The binder covers a largely hydrophobic helical patch on its target, a flavodoxin family protein from Lachnospiraceae, and reaches onto the loops beside it. It is a 74-residue minibinder that makes contact mainly through its first and third helices. All structures and outcomes here are computed, not measured.

Target sequence: MKTLIIFYSYTGKTRELAQTLATKESADIIELKDQKRPSTIGAYVVGSLSAMRQKQAKLQPFQADFSAYEKIIIAMPLWAGFPAPAFNNIIPALPSGKQIEIIITSGSGNSGDTQKRVQTMLSEKSCTLVGFRDVTHISRS

Starting binder sequence: NSAGERERHKARNMELILRFNEELAELVARGDYEGAREAAERHKRRAEEIAERQDDPNVKAYIEFLDFLLEALQ

Predicted complex (target, then binder):
């Protein structure tokens, strides 16, 4: 099975998870990067508003041939209860018939209604949600 | 029924959270970080009151976000 991991990370925690998983799964890996790195406050306040409104991020150009993969793993941090805006750049670009795994990183490990929203989005793309994981990156809190 | 009631509460809570974040975005955009901190504190108190009465994971996630934002604004 040919697998792609595509992810966005602001603090580096989602990147660490994605890199470890890529090695374990022998997957190709693509990082989505902001055109301009926002300040921490800008990312969380303005970026969270964009995530809540399901707006796309302003990303550096990237090349992802999704059609070459049977499975796509999308890893995103959670911003104010929604995946970061880069998530919304990926979903419209998905071809039909793909197996999709979603990984959401957060402090609490609780993404609320995200799985239900993503299931609906993927069904509309004729993709199959084969896994959904909330992952905490707080080891002791 | 209680399922429909929970869905109506969740929808109202999400609308409130959106308005909270719009206010924060405006304050941050004009550089009013003291105002943003004060607003975030008010929003957190309001969200905590809701969380005492309702089991809404979106409200809990927003409280976590506000805690992080308040630390960053110090």
């Amino acid at each position: 099975m040919k697998t792609l991991i595509i992810f966005y990370s602001y603090t580096g925690k989602t990147r660490e998870l994605a890199q470890t998983l890529a090695t374990k799964e022998s997957a190709d890996i693509i990082e989505l990067k902001d055109q301009k790195r926002p300040s921490t406050i800008g990312a969380y306040v303005v970026g969270s508003l964009s995530a809540m409104r399901q707006k796309q991020a302003k990303l550096q150009p990237f090349q992802a041939d999704f059609s070459a993969y049977e499975k796509i793993i999308i890893a995103m941090p959670l911003w104010a209860g929604f995946p970061a805006p880069a998530f919304n750049n990926i979903i419209p670009a998905l071809p039909s018939g793909k197996q999709i795994e979603i990984i959401i990183t957060s402090g609490s490990g609780n993404s609320g209604d995200t799985q239900k929203r993503v299931q609906t989005m993927l069904s509309e793309k004729s993709c199959t949600l084969v896994g959904f994981r909330d992952v905490t990156h707080i080891s002791r809190s | 029924n209680s399922a429909g009631e929970r869905e109506r509460h969740k929808a109202r809570n999400m609308e409130l959270i959106l308005r909270f974040n719009e206010e924060l975005a405006e304050l941050v955009a004009r550089g009013d970080y003291e105002g943003a901190r004060e607003a975030a504190e008010r929003h957190k108190r309001r969200a905590e009151e809701i969380a005492e009465r309702q089991d809404d994971p979106n409200v809990k996630a927003y409280i976590e976000f506000l805690d992080f934002l308040l630390e960053a604004l110090q």

The target's helical patch presents Ile41, Tyr44, Val45, Ser48, Leu49, Met52 and Arg53. The neighboring loops supply Ala80, Phe82 and a more polar stretch from Ser108 to Asp113. Every swap below is in the binder and is made on the best design so far.

## Trial 1: F65P

F65P is predicted to make the binder bind the target worse. Phe65, in helix 3, rests against the target's Tyr44, Ser48 and Ala80, and with proline there the binder has no reliable docked position. Proline removes the aromatic ring and disrupts helical hydrogen bonding, and either could explain the loss.

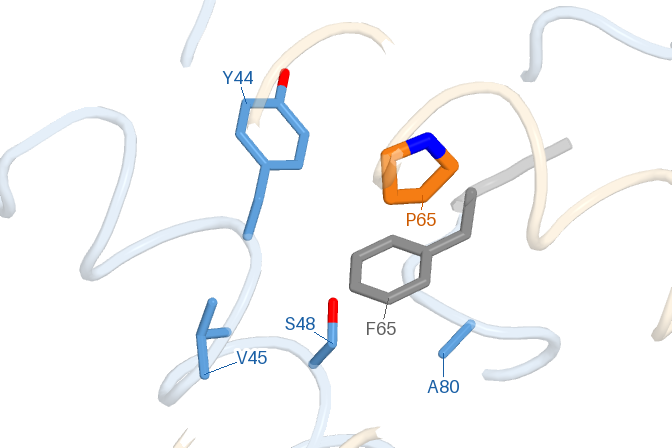
F65P near the target's Tyr44, Val45, Ser48 and Ala80, with the old side chain gray, the new one orange and target residues blue. Each close-up shows one of several predicted models, with close polar atoms joined by dashes; the text goes by what most predictions agree on, which may be fewer bonds.

## Trial 2: V28M

V28M is likely detrimental to binding, relative to the starting design. Val28, in helix 1, meets the target's Ile41 and Val45, while the methionine variant cannot be placed with confidence. Both side chains are hydrophobic, so the longer, more flexible shape may be the problem.

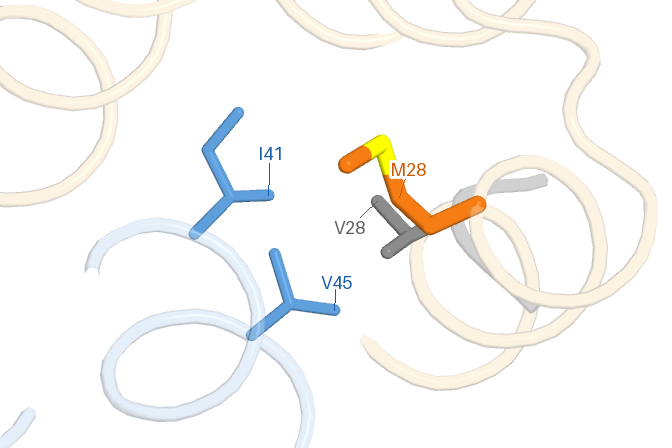
V28M beside the target's Ile41 and Val45.

## Trial 3: L24Y

With L24Y, the binder is predicted to underperform the starting design. Leu24, in helix 1, only grazes the target's Val45, yet tyrosine leaves the binding mode uncertain. So light a contact does not explain the result, though a bulky ring might disturb the binder's own packing.

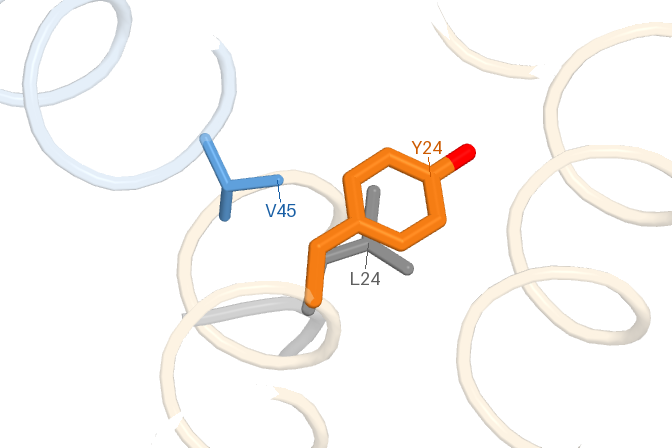
L24Y next to the target's Val45.

## Trial 4: A25L+L69Y

Carrying A25L+L69Y, the binder forms a weaker predicted interaction with the target. Ala25, in helix 1, brushes the target's Val45 and Leu49, and Leu69, in helix 3, lies against Val45. No dependable complex emerges for the variant. Both swaps add bulk around Val45, so crowding is plausible, but neither is tested alone.

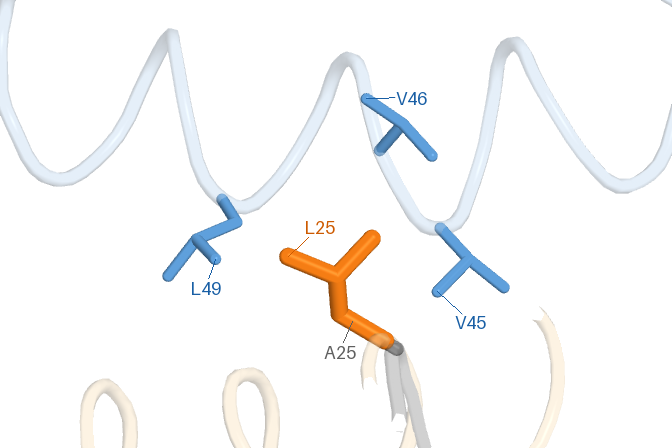
A25L with the target's Val45, Val46 and Leu49.

## Trial 5: E22K

The E22K variant is expected to bind more weakly than the starting design. Glu22, in helix 1, lies along the target's Leu49 and Arg53 and forms a salt bridge with the arginine. With lysine, the docking becomes uncertain, probably because a positive charge now faces another positive charge.

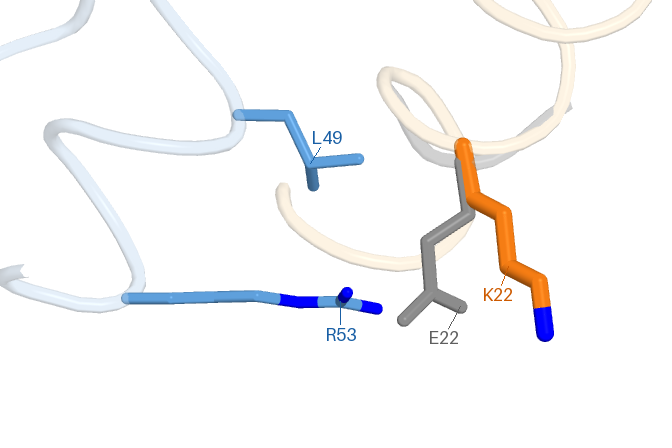
E22K near the target's Leu49 and Arg53.

## Trial 6: I17V+Y62L

I17V+Y62L makes predicted binding worse. Ile17, in helix 1, leans on the target's Met52, and Tyr62, in helix 3, on Ala80. The variant has no trustworthy placement. Both replacements are smaller and may leave the interface underfilled, though their effects cannot be separated.

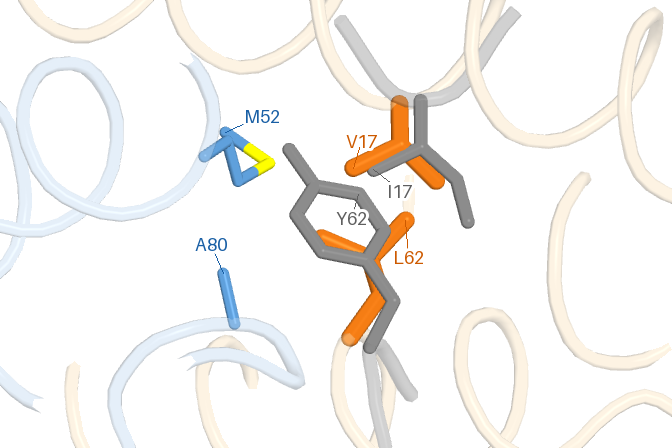
I17V+Y62L with the target's Met52 and Ala80.

## Trial 7: F65A+A72S

F65A+A72S is likely detrimental to binding. In helix 3, alanine removes the ring that meets the target's Tyr44, Ser48 and Ala80, while serine adds a hydroxyl where Ala72 skims Ile41. The modelled complex is no longer reliable. The missing ring is the more obvious suspect, since alanine suits a helix well, but A72S may contribute.

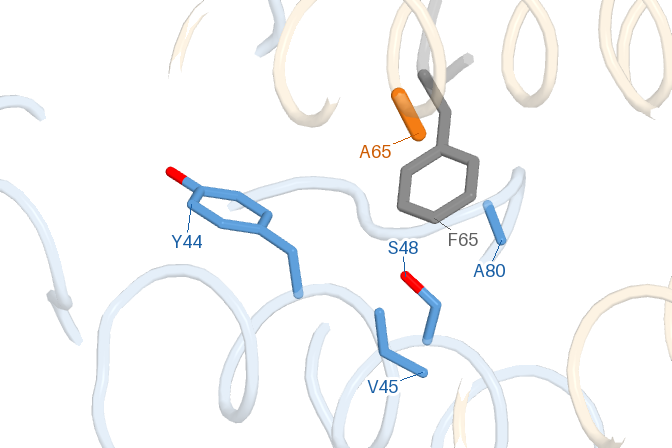
F65A near the target's Tyr44, Val45, Ser48 and Ala80.

## Trial 8: L18F+E64R

The L18F+E64R binder is computed to underperform the starting design. Leu18, in helix 1, contacts the target's Met52, and Glu64, in helix 3, hydrogen bonds to Ser108. The variant's position on the target is unresolved. A rigid ring may fit poorly by Met52, or arginine may fail to replace the acid's hydrogen bond.

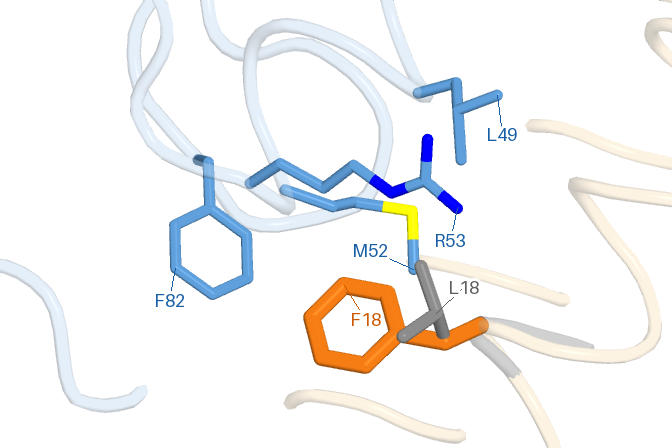
L18F, laid onto the earlier design's pose, with the target's Leu49, Met52, Arg53 and Phe82.

## Trial 9: A25D

Carrying A25D, the binder is predicted to interact more weakly with the target. Ala25 lightly touches the target's Val45 and Leu49, and aspartate leaves no convincing docked arrangement. Burying a charge among these hydrophobic groups would be costly. Together with trial 4, this suggests a tight spot suited to a small, nonpolar residue.

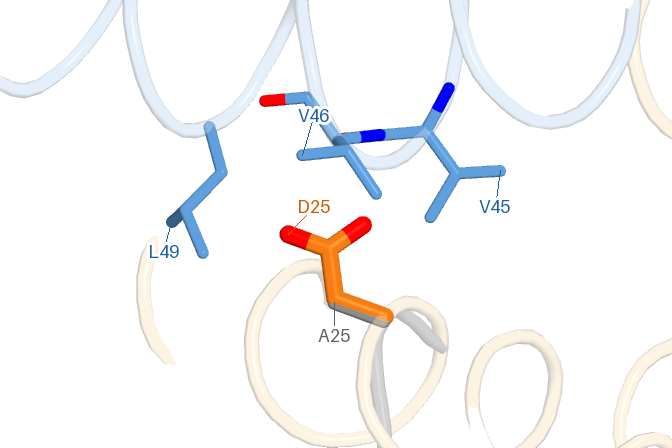
A25D, laid onto the earlier design's pose, beside the target's Val45, Val46 and Leu49.

## Trial 10: N21R

Against the starting design, the N21R variant is expected to bind more weakly. Asn21, in helix 1, hydrogen bonds to the backbone of the target's Val45 and contacts Met52. The arginine variant cannot be docked with confidence. Its long, charged side chain probably fits badly where a neutral amide meets a mostly nonpolar surface.

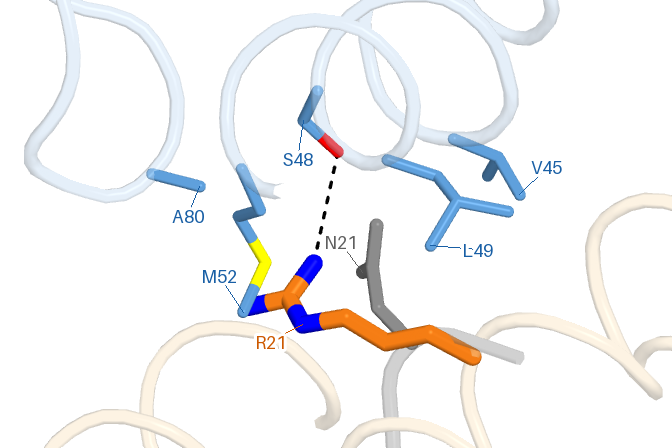
N21R among the target's Val45, Ser48, Leu49, Met52 and Ala80.

## Trial 11: N58P+F68L

N58P+F68L makes little difference to predicted binding. In helix 3, Asn58 only just reaches the target's Asp113, and proline makes no consistent contact. Leu68 lies against the target's Tyr44 as Phe68 does, suggesting that this contact need not be aromatic.

Elsewhere, the binder's Leu24 settles against Val45 and its Ala72 against Tyr44, while its Lys10 loses a salt bridge to Asp113. These changes may offset one another. Neither swap is kept, and the starting design remains the best design so far.

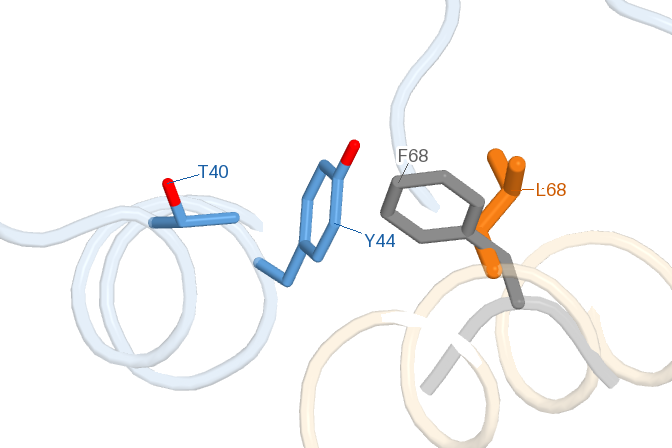
F68L near the target's Thr40 and Tyr44.

## Trial 12: E22W+E64S

E22W+E64S is likely detrimental to binding. Tryptophan cannot form Glu22's salt bridge with the target's Arg53, and serine may be too short to replace Glu64's hydrogen bond to Ser108. The variant has no well-defined place on the target. The result fits a preference for an acid at position 22, as in trial 5, but does not isolate it.

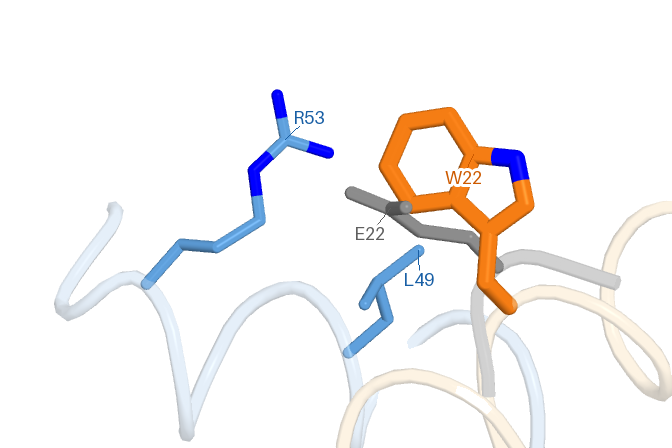
E22W beside the target's Leu49 and Arg53.

## Trial 13: I17M

With I17M, the binder is predicted to outperform the starting design by a wide margin. The local contact does not explain this, since Met17 touches the target's Met52 more lightly than Ile17 does.

The gains appear in helix 3. The backbone of the binder's Pro57 hydrogen bonds to the target's Asn110, Asn58 bonds to the backbone of Asp113, and Glu64 bonds to the backbone of Gly107. Meanwhile, the binder's Asn21 loses its bond to the Val45 backbone. Flexible, unbranched methionine may let the binder settle closer to the target's loops. I17M is carried forward in the new best design so far.

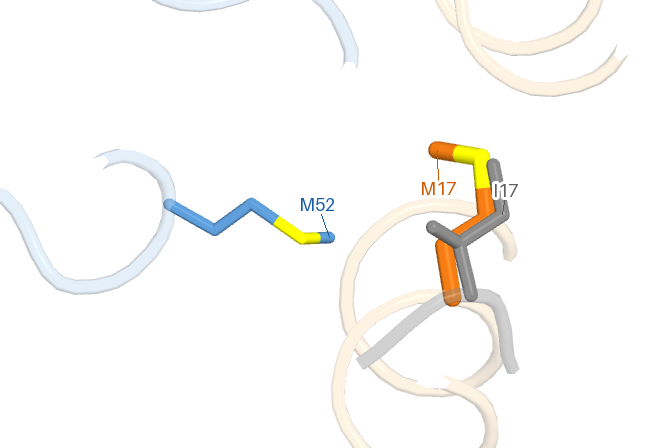
I17M next to the target's Met52.

## Trial 14: E64D

Carrying E64D, the binder forms a predicted interaction that about matches that of the best design so far. Glu64 lies against the target's Gly107 and Ser108, hydrogen bonding to both backbones and to the serine side chain. The shorter aspartate retains its contact and side-chain bond with Ser108 but gives up the rest.

The binder's Asn58 gains a hydrogen bond to the target's Arg117, while Pro57 loses its bond to Asn110. Either acid appears adequate here, and Glu64 stays.

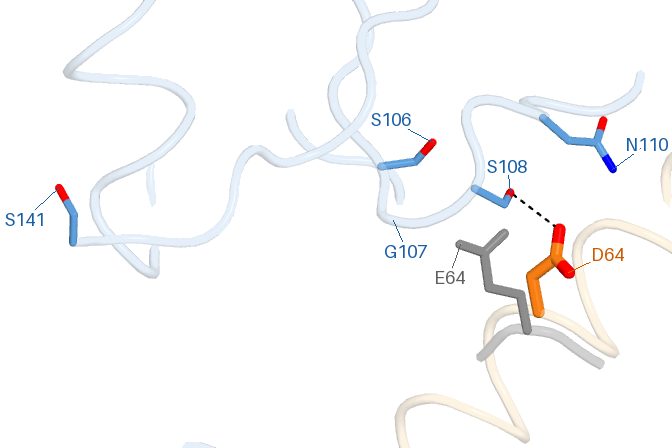
E64D with the target's Ser106, Gly107, Ser108, Asn110 and Ser141.

## Trial 15: N21Q+F65I

The N21Q+F65I variant is expected to bind far more weakly than the best design so far. Before the swaps, Asn21 rests on the target's Leu49 and Met52, and Phe65 on Tyr44, Ser48 and Ala80. Afterward, no credible placement remains. Branched isoleucine may be a poor substitute for a flat ring, although this trial alone cannot separate the swaps. Neither is kept.

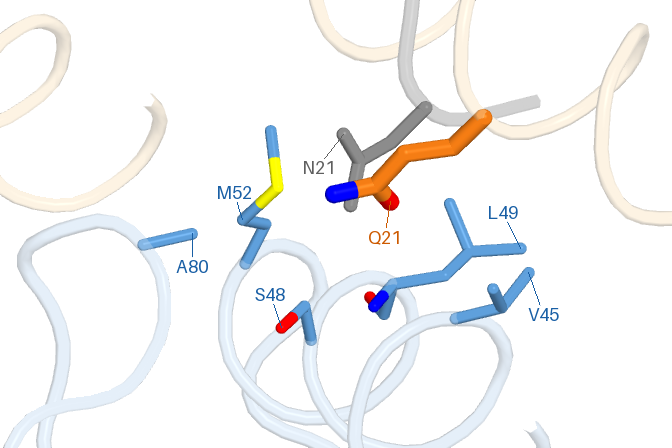
N21Q among the target's Val45, Ser48, Leu49, Met52 and Ala80.

## Trial 16: N21Q+F65Y

N21Q+F65Y is predicted to make the binder bind better than the best design so far. Gln21 keeps the contacts with the target's Leu49 and Met52, and the longer amide restores the hydrogen bond to the Val45 backbone. Tyr65 keeps the ring against Tyr44, Ser48 and Ala80 and adds a hydrogen bond to the Tyr44 backbone. The binder's Glu64 loses its contact with Gly107 and its backbone bonds to Gly107 and Ser108.

This variant differs from that of trial 15 only at position 65, so tyrosine is strongly favored over isoleucine there. How the gain over the Asn21 and Phe65 design divides between the swaps is unknown. Both are carried forward.

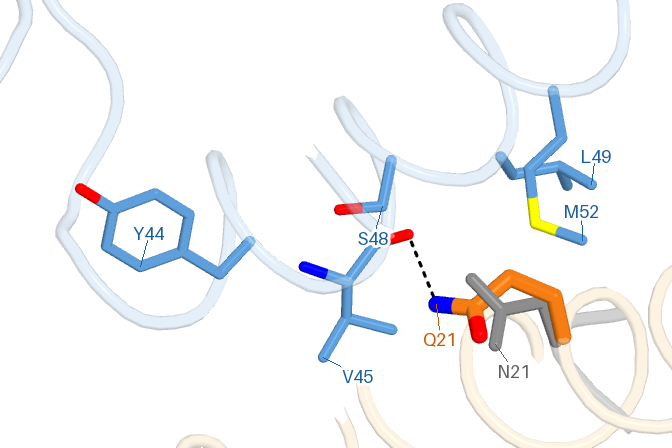
N21Q with the target's Tyr44, Val45, Ser48, Leu49 and Met52.

## Trial 17: V28Q

Relative to the best design so far, V28Q is likely highly detrimental to binding. Val28 sits against the target's Ile41 and Val45, and with glutamine the binding mode becomes uncertain. Polar glutamine and nonpolar methionine both fare worse, suggesting that this spot favors a compact hydrophobic side chain. Val28 stays.

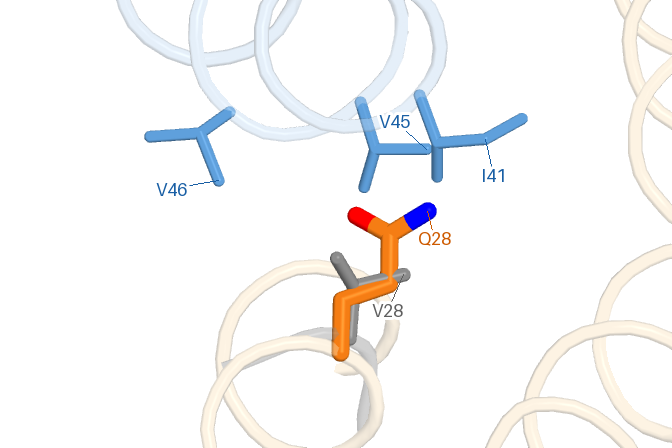
V28Q, laid onto the earlier design's pose, beside the target's Ile41, Val45 and Val46.

## Trial 18: Y65E

With Y65E, the binder is predicted to underperform the best design so far. Glutamate gives up Tyr65's packing against the target's Tyr44 and Ser48 and its bond to the Tyr44 backbone. It still touches Ala80, hydrogen bonds to Ser48 and the Ala80 backbone, and forms a salt bridge with Arg140.

Elsewhere, the binder's Glu64 regains its bond to the Ser108 backbone, and Pro57 loses its bond to Asn110. The new polar contacts apparently cannot make up for the ring, perhaps because partly burying a charge is costly. Tyr65 stays.

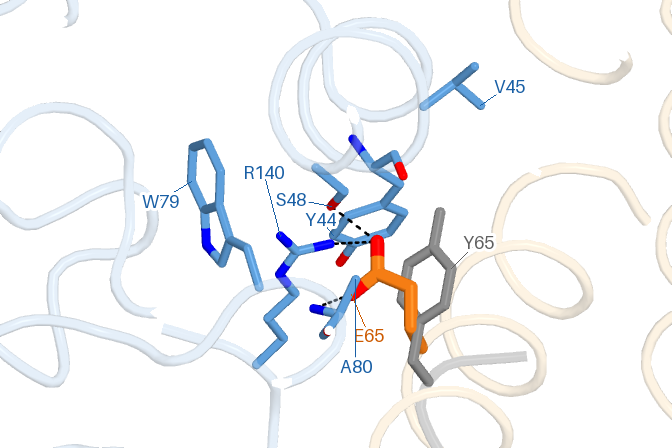
Y65E among the target's Tyr44, Val45, Ser48, Trp79, Ala80 and Arg140.

## What the target favors

The best design overall comes from trial 16 and carries I17M+N21Q+F65Y. Its interface is modelled with confidence, and its predicted binding is far better than that of the starting design.

Final binder sequence: NSAGERERHKARNMELMLRFQEELAELVARGDYEGAREAAERHKRRAEEIAERQDDPNVKAYIEYLDFLLEALQ

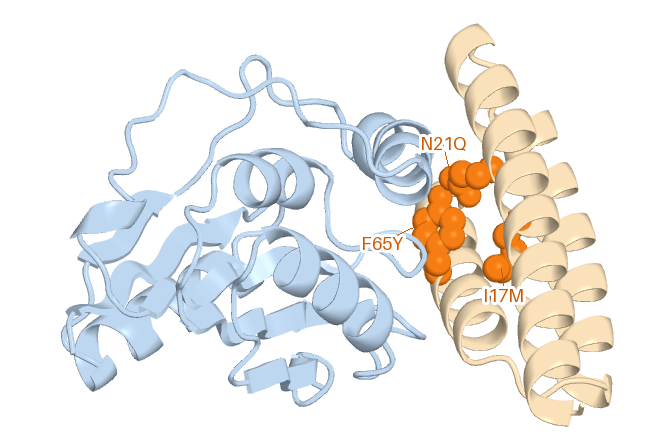
The whole final complex, with the target pale blue, the binder pale orange and the side chains that differ from the start as orange spheres.

The predictions favor close hydrophobic packing on the target's helical patch. The binder's Val28, Tyr33, Leu69 and Leu73 cover Ile41 and Val45, while its Leu18 and Tyr62 meet Met52 and its Met14 meets Phe82. Binder position 65 favors an aromatic ring against Tyr44, Ser48 and Ala80, with tyrosine also bonding to the target's backbone. Position 28 favors compact valine, and position 25 appears to suit alanine. Position 68 seems more forgiving, accepting leucine in a paired swap. Methionine at 17 gives the only gain traceable to a single swap, apparently indirectly.

Among the binder's polar residues, the predictions favor a neutral amide at 21 to reach the Val45 backbone and glutamate at 22 opposite Arg53. Either acid at 64 can meet Ser108, while Pro57 and Asn58 engage the target's Asn110 and Asp113. The binder's Lys10 also pairs with Asp113 but lies near the target's Lys116, and its Asp56 lies near Asp113; whether relieving these like-charge pairs would help is untested.

The predictions argue against losing the ring at binder position 65, placing longer side chains at 28, putting tyrosine at 24, introducing charge at 21 or 25, and setting a positive residue opposite the target's Arg53.